# Substitutions in a nanobody modelled against a MerR family regulator

The nanobody covers a mostly helical surface on a MerR family transcriptional regulator from Streptosporangiales. Hydrophobic side chains lie among charged and polar ones, and a short loop exposes its backbone.

Target sequence: MSLPMDDEHAALFTVGQVADMLEVQQAFLRRIDTQQVVSPQRSAGGQRRYSRSEIGRIQQVVTMMDQGMTLPAIRHIIELQHQLAEITRERDELAARLAAHTRGSASDERAGEGGDESSR

Starting nanobody: EVQLLESGGGEVQPGGSLRLSCAASGFTFEFHDVSWYRQAPGKQREWVSTISFQGITNYAESVKGRFTISRDNAKNTLYLQMSSLRAEDTAVYYCAKETGSGEFSKYPEEHTYWGQGTLVTVKP

Folding the sequences together gives this model.
């Protein structure tokens, strides 16, 4: 296991380590940060630190560039992916609340039909 | 150093099934796309299937619906489940890793790393 932590959002990897893992140039990693496509956290000393999640995002950028996309287009796609994830999360939360409400309403209807007042 | 070791080949009857494995080392497997290729006797090597680092799969038309590519990143292993095998599937099957090219790649030109291959023979 090359990763010391389970948190995929923990900023653990240097620009050199990411460049080695993805087999890309360090200059490329700095360029996509500068153009706000993937911008990692900075350590106390000002050094770029990447999370596993950000490394995965960078590989997606590489794939899109190999398909002929420009960095401005890729930035737009990443923003749309973010918006879709937020909408999906909200949809799933509402669906869970609806399911719980429907289950509760069915229980209340059965109890009311039975005329059981023993809960007093 | 990149190493790719295929296994699981053998002889089968038409309509039979086989599962190929490829043990990978020398690169960060989970962040790279990996592929299967095959080479029949007297023919050029041809692409069979690719699985992306995110698990998105693509297949050559000749194998769609019959072959399934998968990966296990914890074991650094690529798989090819083959079913409904036909005589034309007889080939040496290779696991492959390709390097990117262009200004963002560490490599000056595209290069493919190959395994030694595993022979699949479908009897006539």
């Amino acid at each position: 296991m090359s990763l010391p932590m389970d948190d995929e959002h923990a900023a653990l990897f240097t620009v050199g380590q990411v460049a080695d893992m993805l087999e890309v140039q360090q200059a490329f990693l700095r360029r996509i940060d500068t153009q706000q496509v993937v911008s990692p956290q900075r350590s106390a000393g000002g050094q770029r630190r990447y999370s596993r999640s950000e490394i995965g995002r960078i590989q997606q950028v590489v794939t899109m560039m190999d398909q002929g996309m420009t960095l401005p287009a890729i930035r737009h796609i990443i923003e749309l992916q973010h918006q879709l994830a937020e909408i999906t999360r909200e949809r799933d939360e509402l669906a869970a609340r609806l399911a719980a409400h429907t289950r509760g309403s069915a229980s209340d209807e059965r109890a009311g039909e039975g005329g059981d007042e023993s809960s007093r | 150093e990149v190493q790719l070791l295929e296994s699981g080949g053998g002889e089968v009857q038409p309509g039979g099934s086989l599962r190929l494995s490829c043990a990978a080392s020398g690169f960060t497997f989970e962040f790279h796309d990996v592929s299967w290729y095959r080479q029949a006797p007297g023919k050029q090597r041809e692409w069979v299937s690719t699985i992306s680092f995110q698990g998105i799969t693509n297949y050559a038309e000749s194998v769609k619906g019959r072959f399934t590519i998968s990966r296990d990143n914890a074991k650094n292993t690529l798989y090819l489940q083959m079913s409904s095998l036909r005589a034309e599937d007889t080939a040496v099957y290779y696991c492959a890793k390709e390097t990117g090219s262009g200004e963002f790649s560490k490599y000056p030109e595209e290069h493919t790393y190959w395994g030694q291959g595993t022979l699949v023979t479908v009897k006539p």

All structures and effects on binding described here are computed predictions, not laboratory measurements. Numbering is sequential along each chain and follows no antibody scheme.

Initially, the binder's CDR1 and CDR2 loops lie over target Met21, Leu22 and the helix carrying Arg52 to Gln60. CDR3 follows the target loop from Glu23 to Gln25 and reaches toward Asp66. Each candidate is made from, and compared with, the template, meaning the best design so far.

## 1. F104G

The predicted effect of F104G, in CDR3, is negative. Binder Phe104 rests against target Phe28, Val62, Met65 and Asp66. Glycine keeps the backbone hydrogen bond with target Gln25 but gives up this packing. Neighbouring contacts shift, and a new hydrogen bond from binder Gly102 to target Asp66 apparently cannot make up for the missing ring.

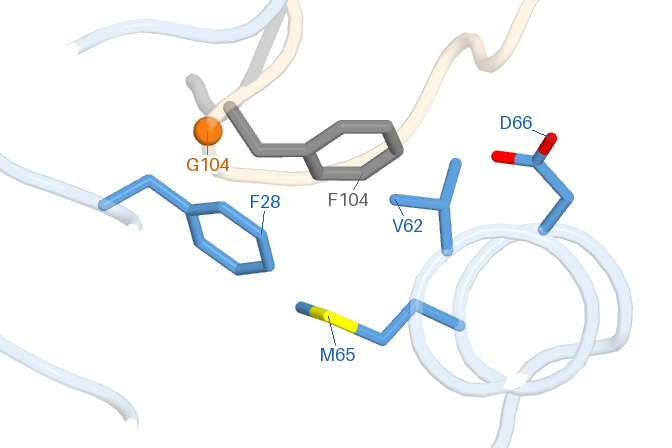
F104G beside target Phe28, Val62, Met65 and Asp66, with the old side chain gray, the new residue orange and the target blue. These views use one predicted model apiece and draw its polar contacts as dashes; the text follows the consensus of the predictions, so the two can differ.

## 2. F31H

F31H, in CDR1, has a strongly negative predicted effect. Binder Phe31 sits among target Met21, Leu22, Ile55 and Gly56, with its backbone hydrogen-bonded to Gln59. The candidate cannot be placed reliably on the target, so its contacts are unknown. A smaller, more polar ring probably suits this hydrophobic patch poorly.

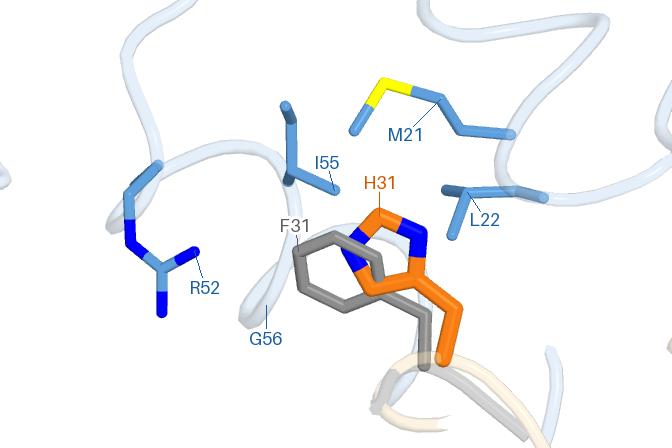
F31H laid onto the template's pose, near target Met21, Leu22 and Ile55.

## 3. S105F

S105F leaves predicted binding about the same and is not retained. In CDR3, the backbone of Ser105 hydrogen-bonds to target Gln25, whereas phenylalanine leans on target Val62 and Asp66. Binder Glu103 also loses its salt bridge to target Arg31, so the gains and losses may cancel.

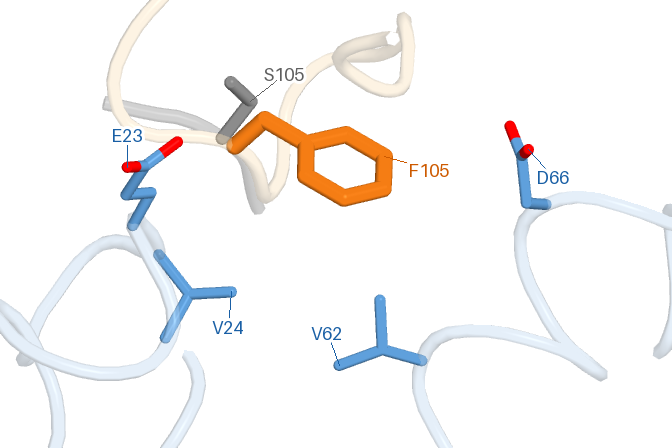
S105F with target Glu23, Val24, Val62 and Asp66.

## 4. K97R/K106I

For the CDR3 pair K97R/K106I, the predicted effect is strongly negative. In the template, Lys97 forms a salt bridge with target Glu23, while Lys106 pairs with target Asp20 and lies along Ala19, Glu23 and Val24. No dependable binding arrangement emerges for the candidate. Isoleucine removes a charge and arginine reshapes one, but their contributions cannot be separated.

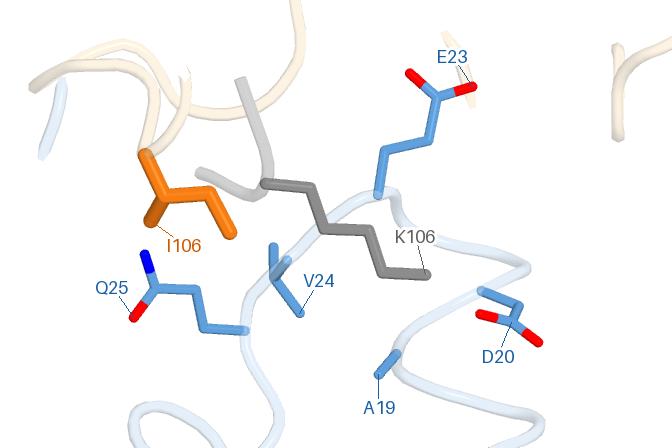
K106I laid onto the template's pose, beside target Asp20, Glu23 and Val24.

## 5. F104V/S105G

F104V/S105G has a large negative effect on predicted binding, and the candidate's position on the target is uncertain. Valine is probably too short to span target Phe28, Val62 and Met65 as binder Phe104 does. Glycine may also loosen CDR3 where its backbone meets target Gln25. Either substitution, or both, could be responsible.

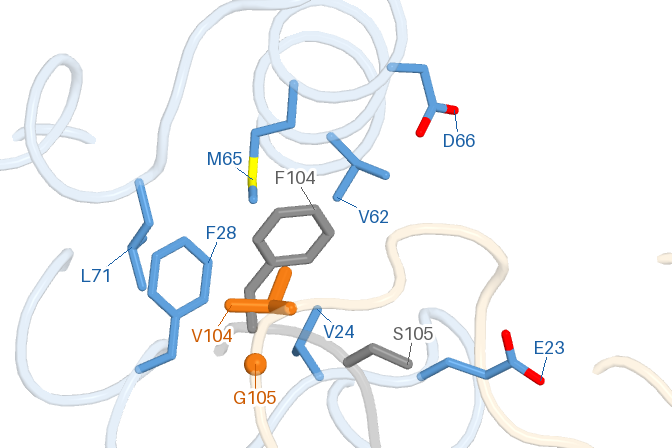
F104V/S105G with target Phe28, Val62, Met65 and Asp66.

## 6. F104R

With F104R, the predicted effect is positive. Arginine preserves the backbone hydrogen bond with target Gln25 and the packing against Phe28 and Val62. It gives up contact with target Met65 but forms a salt bridge with Asp66, which phenylalanine could only rest against. Its long hydrocarbon stem plausibly replaces part of the ring while its tip matches the nearby acid. This candidate becomes the template.

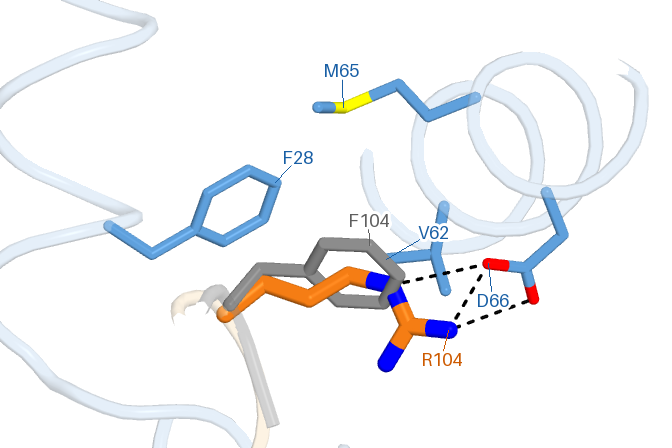
F104R among target Phe28, Val62, Met65 and Asp66.

## 7. H32I

H32I, in CDR1, has a negative predicted effect. Binder His32 hydrogen-bonds to the backbone of target Met21 and touches Leu22 and Glu23. Isoleucine retains only the Glu23 contact. Its side chain cannot form a hydrogen bond, which likely accounts for part of the decline.

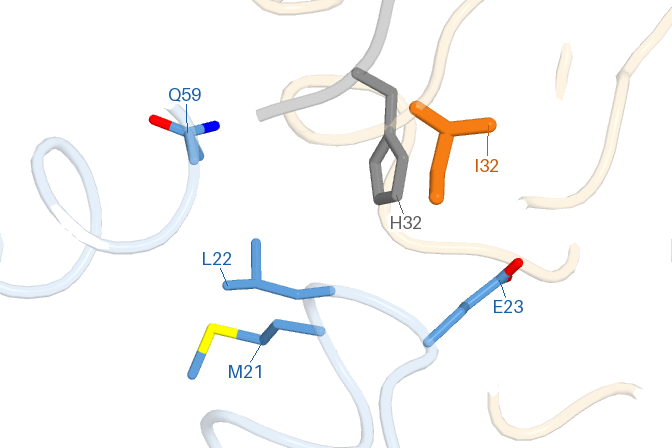
H32I with target Met21, Leu22, Glu23 and Gln59.

## 8. E110R

The predicted effect of E110R is positive. Neither residue at this CDR3 position makes lasting contact with the target, and binder Arg104 loses its packing against target Val62, so the contacts do not explain the gain. Charge reversal might improve long-range attraction to an acidic site. The template now carries F104R/E110R.

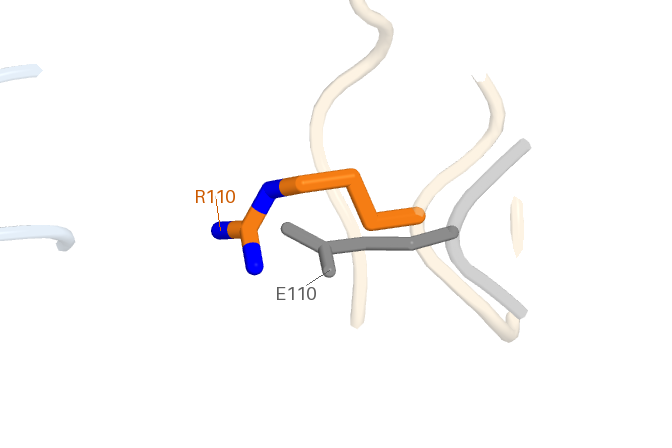
E110R, with no target residue close enough to be drawn.

## 9. K97Y/K106M

Together, K97Y/K106M have a negative predicted effect. Binder Tyr97 replaces the salt bridge to target Glu23 with a hydrogen bond, and binder Tyr107 also gains a bond to that residue. Binder Met106 keeps the backbone pairing with target Glu23 but merely rests against Asp20. With much of the packing intact, the lost charges are the likely cause, although neither is tested alone.

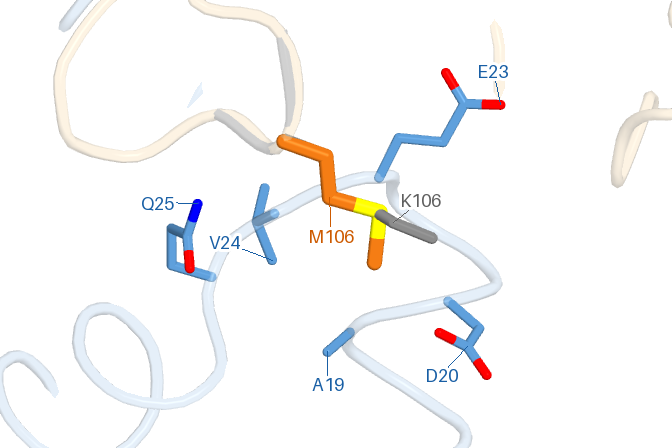
K106M alongside target Ala19, Asp20, Glu23 and Val24.

## 10. T99Y

T99Y, in CDR3, produces a strongly negative predicted effect. Threonine and tyrosine both only graze target Glu23. Elsewhere, binder Glu103 gains bonds to target Gln25 and Arg31, and binder Arg104 regains contact with target Val62. These changes do not explain the outcome, though the bulky ring might strain the loop.

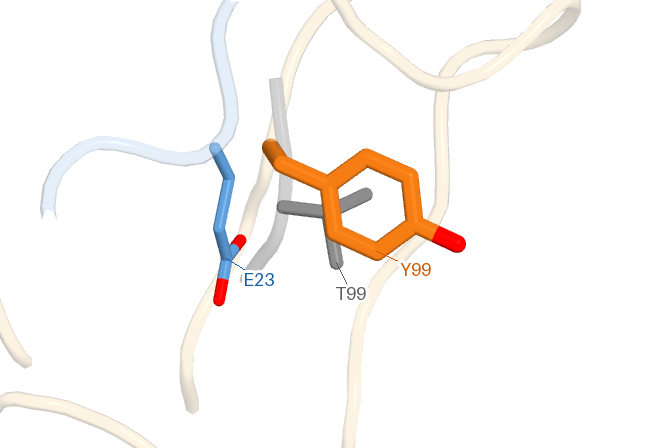
T99Y near target Glu23.

## 11. Y107L

For Y107L, the predicted effect is negative. Tyr107, in CDR3, lies against target Glu23, whereas leucine finds no consistent partner. Binder Phe31 picks up contact with target Met21, but this does not offset the change. A purely nonpolar side chain may be a poor neighbour for the acidic Glu23.

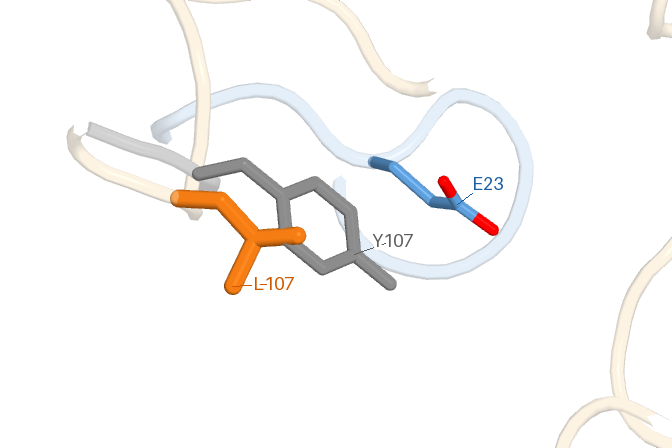
Y107L near target Glu23.

## 12. E103A

E103A is essentially neutral in the prediction and is not carried forward. In this template, CDR3 residue Glu103 only brushes target Gln25, as does alanine. Binder Phe31 gains contact with target Met21 without evident benefit. The glutamate side chain appears dispensable here.

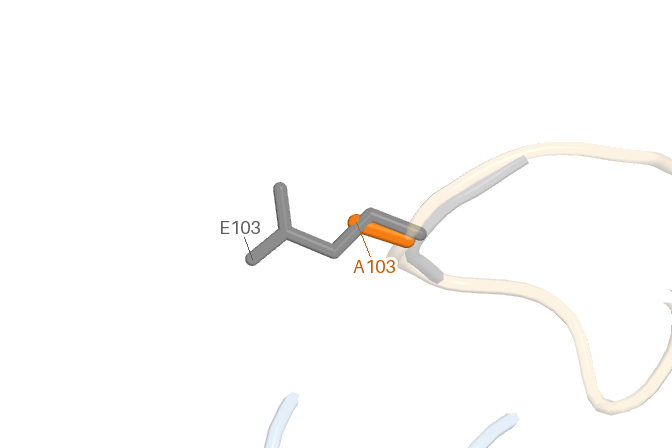
E103A, with no target residue within drawing range.

## 13. F31N

The predicted effect of F31N is strongly negative. Binder Phe31 contacts target Leu22 and Ile55 in the current template, and the asparagine candidate yields no trustworthy model of the complex. As with histidine, a smaller polar side chain seems unable to cover this hydrophobic patch.

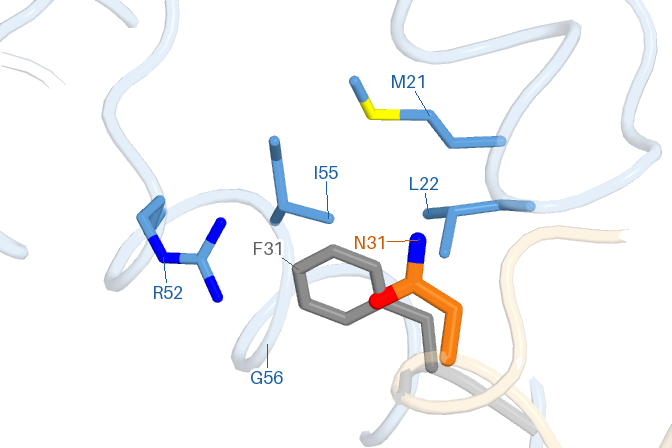
F31N laid onto the template's pose, near target Met21, Leu22 and Ile55.

## 14. Y107N

Y107N makes little difference to predicted binding, and the template keeps tyrosine. Asparagine has only marginal contact with target Glu23, so the packing made by binder Tyr107 seems unnecessary. Since leucine fares worse, polarity may matter more here than an aromatic ring.

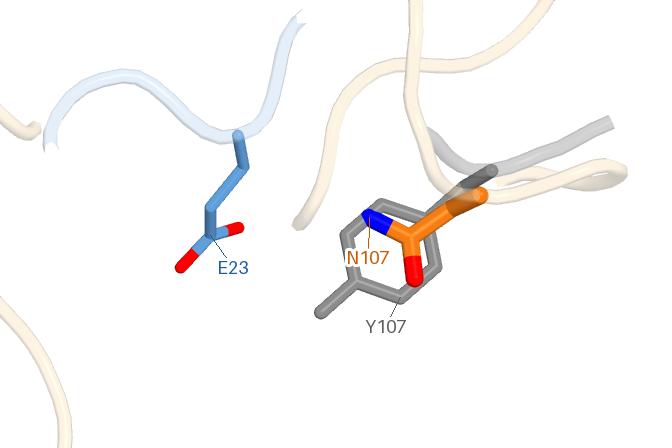
Y107N near target Glu23.

## 15. T28A/F31W

T28A/F31W, in CDR1, has a positive predicted effect. Binder Ala28 touches target Met21, as threonine does. Trp31 keeps phenylalanine's contacts with target Leu22 and Ile55, adds Met21, Arg52 and Gly56, and hydrogen-bonds through its backbone to Gln59. Fuller coverage by the larger ring is a plausible explanation, but neither substitution is tested alone. Both join the template.

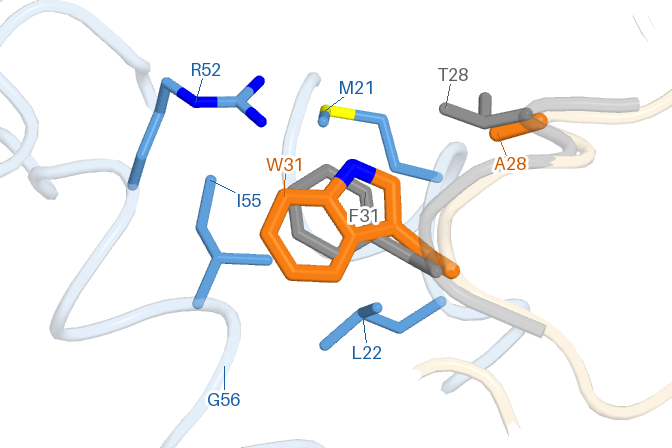
T28A/F31W with target Met21, Leu22, Arg52, Ile55 and Gly56.

## 16. K106Y/Y107R

With K106Y/Y107R, the predicted effect is negative. CDR3 rearranges: binder residue 106 leaves target Asp20 and Glu23 for Phe28, Val62 and Met65, and takes over the backbone pairing with Gln25. Binder residue 107 moves from target Glu23 to a salt bridge with Asp66. Binder Arg104 is displaced from target Phe28 and Asp66. The new contacts thus seem largely to replace existing ones, while the Asp20 salt bridge is lost.

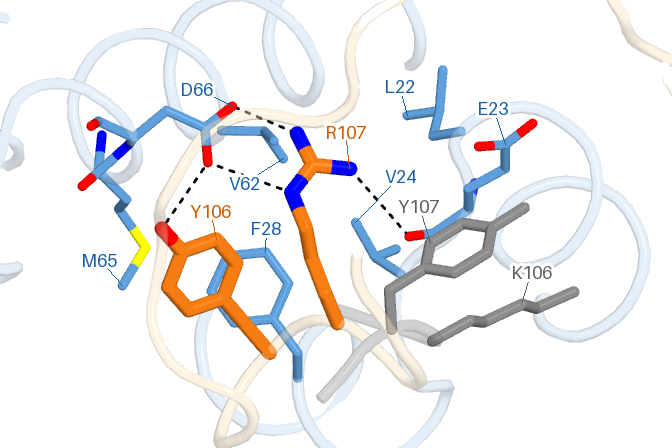
K106Y/Y107R with the old binder laid onto the new pose, near target Glu23, Phe28, Val62 and Asp66.

## 17. F27H/H32Y

F27H/H32Y has a strongly negative predicted effect, and the binding geometry is left unresolved. In the template's CDR1, Phe27 scarcely reaches target Glu23, while His32 hydrogen-bonds to the backbone of target Met21. Tyrosine may be too long to preserve that bond, or losing Phe27 may disturb the loop's shape. The result does not distinguish these possibilities.

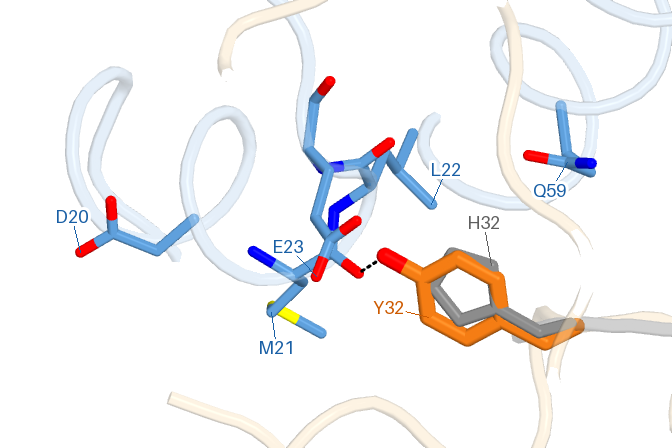
H32Y with target Asp20, Met21, Leu22 and Glu23.

## What the predictions favor

The best design overall is candidate 15, which carries T28A/F31W/F104R/E110R. Its predicted binding is far better than that of the start, and its interface is modelled with moderate confidence.

Final nanobody: EVQLLESGGGEVQPGGSLRLSCAASGFAFEWHDVSWYRQAPGKQREWVSTISFQGITNYAESVKGRFTISRDNAKNTLYLQMSSLRAEDTAVYYCAKETGSGERSKYPERHTYWGQGTLVTVKP

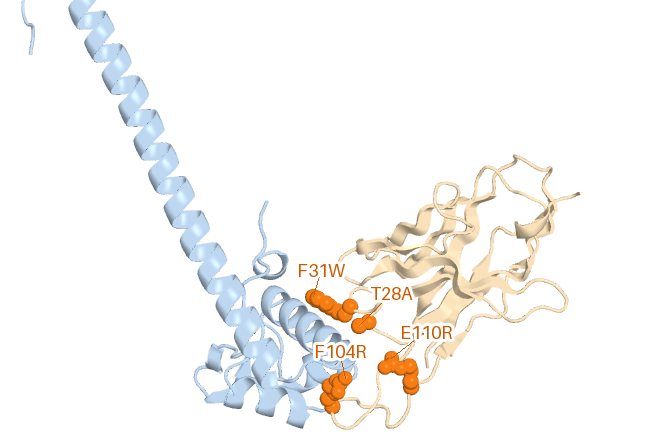
The final complex, with the target pale blue, the binder pale orange and side chains that differ from the start as orange spheres.

In CDR1, the predictions favor a large hydrophobic aromatic at position 31, covering target Met21, Leu22 and Ile55. Tryptophan, tested together with Ala28, ranks highest. At binder position 32, they favor histidine, which can hydrogen-bond to the target backbone.

In CDR3, they favor a long side chain at position 104, preferably arginine, which reaches both target Phe28 and Asp66. Binder Lys97 and Lys106, tested as a pair, complement target Glu23 and Asp20, while the CDR3 backbone pairs with the target loop. Arginine is preferred to glutamate at binder position 110, for reasons the contacts leave open.

The predictions disfavor smaller polar residues at binder position 31, isoleucine at 32, short side chains at 104, tyrosine at 99, leucine at 107 and removal of both lysine charges. As modelled, this target wants an aromatic ring on its hydrophobic patch, positive charges facing its acids, and backbone hydrogen bonds along its exposed loop.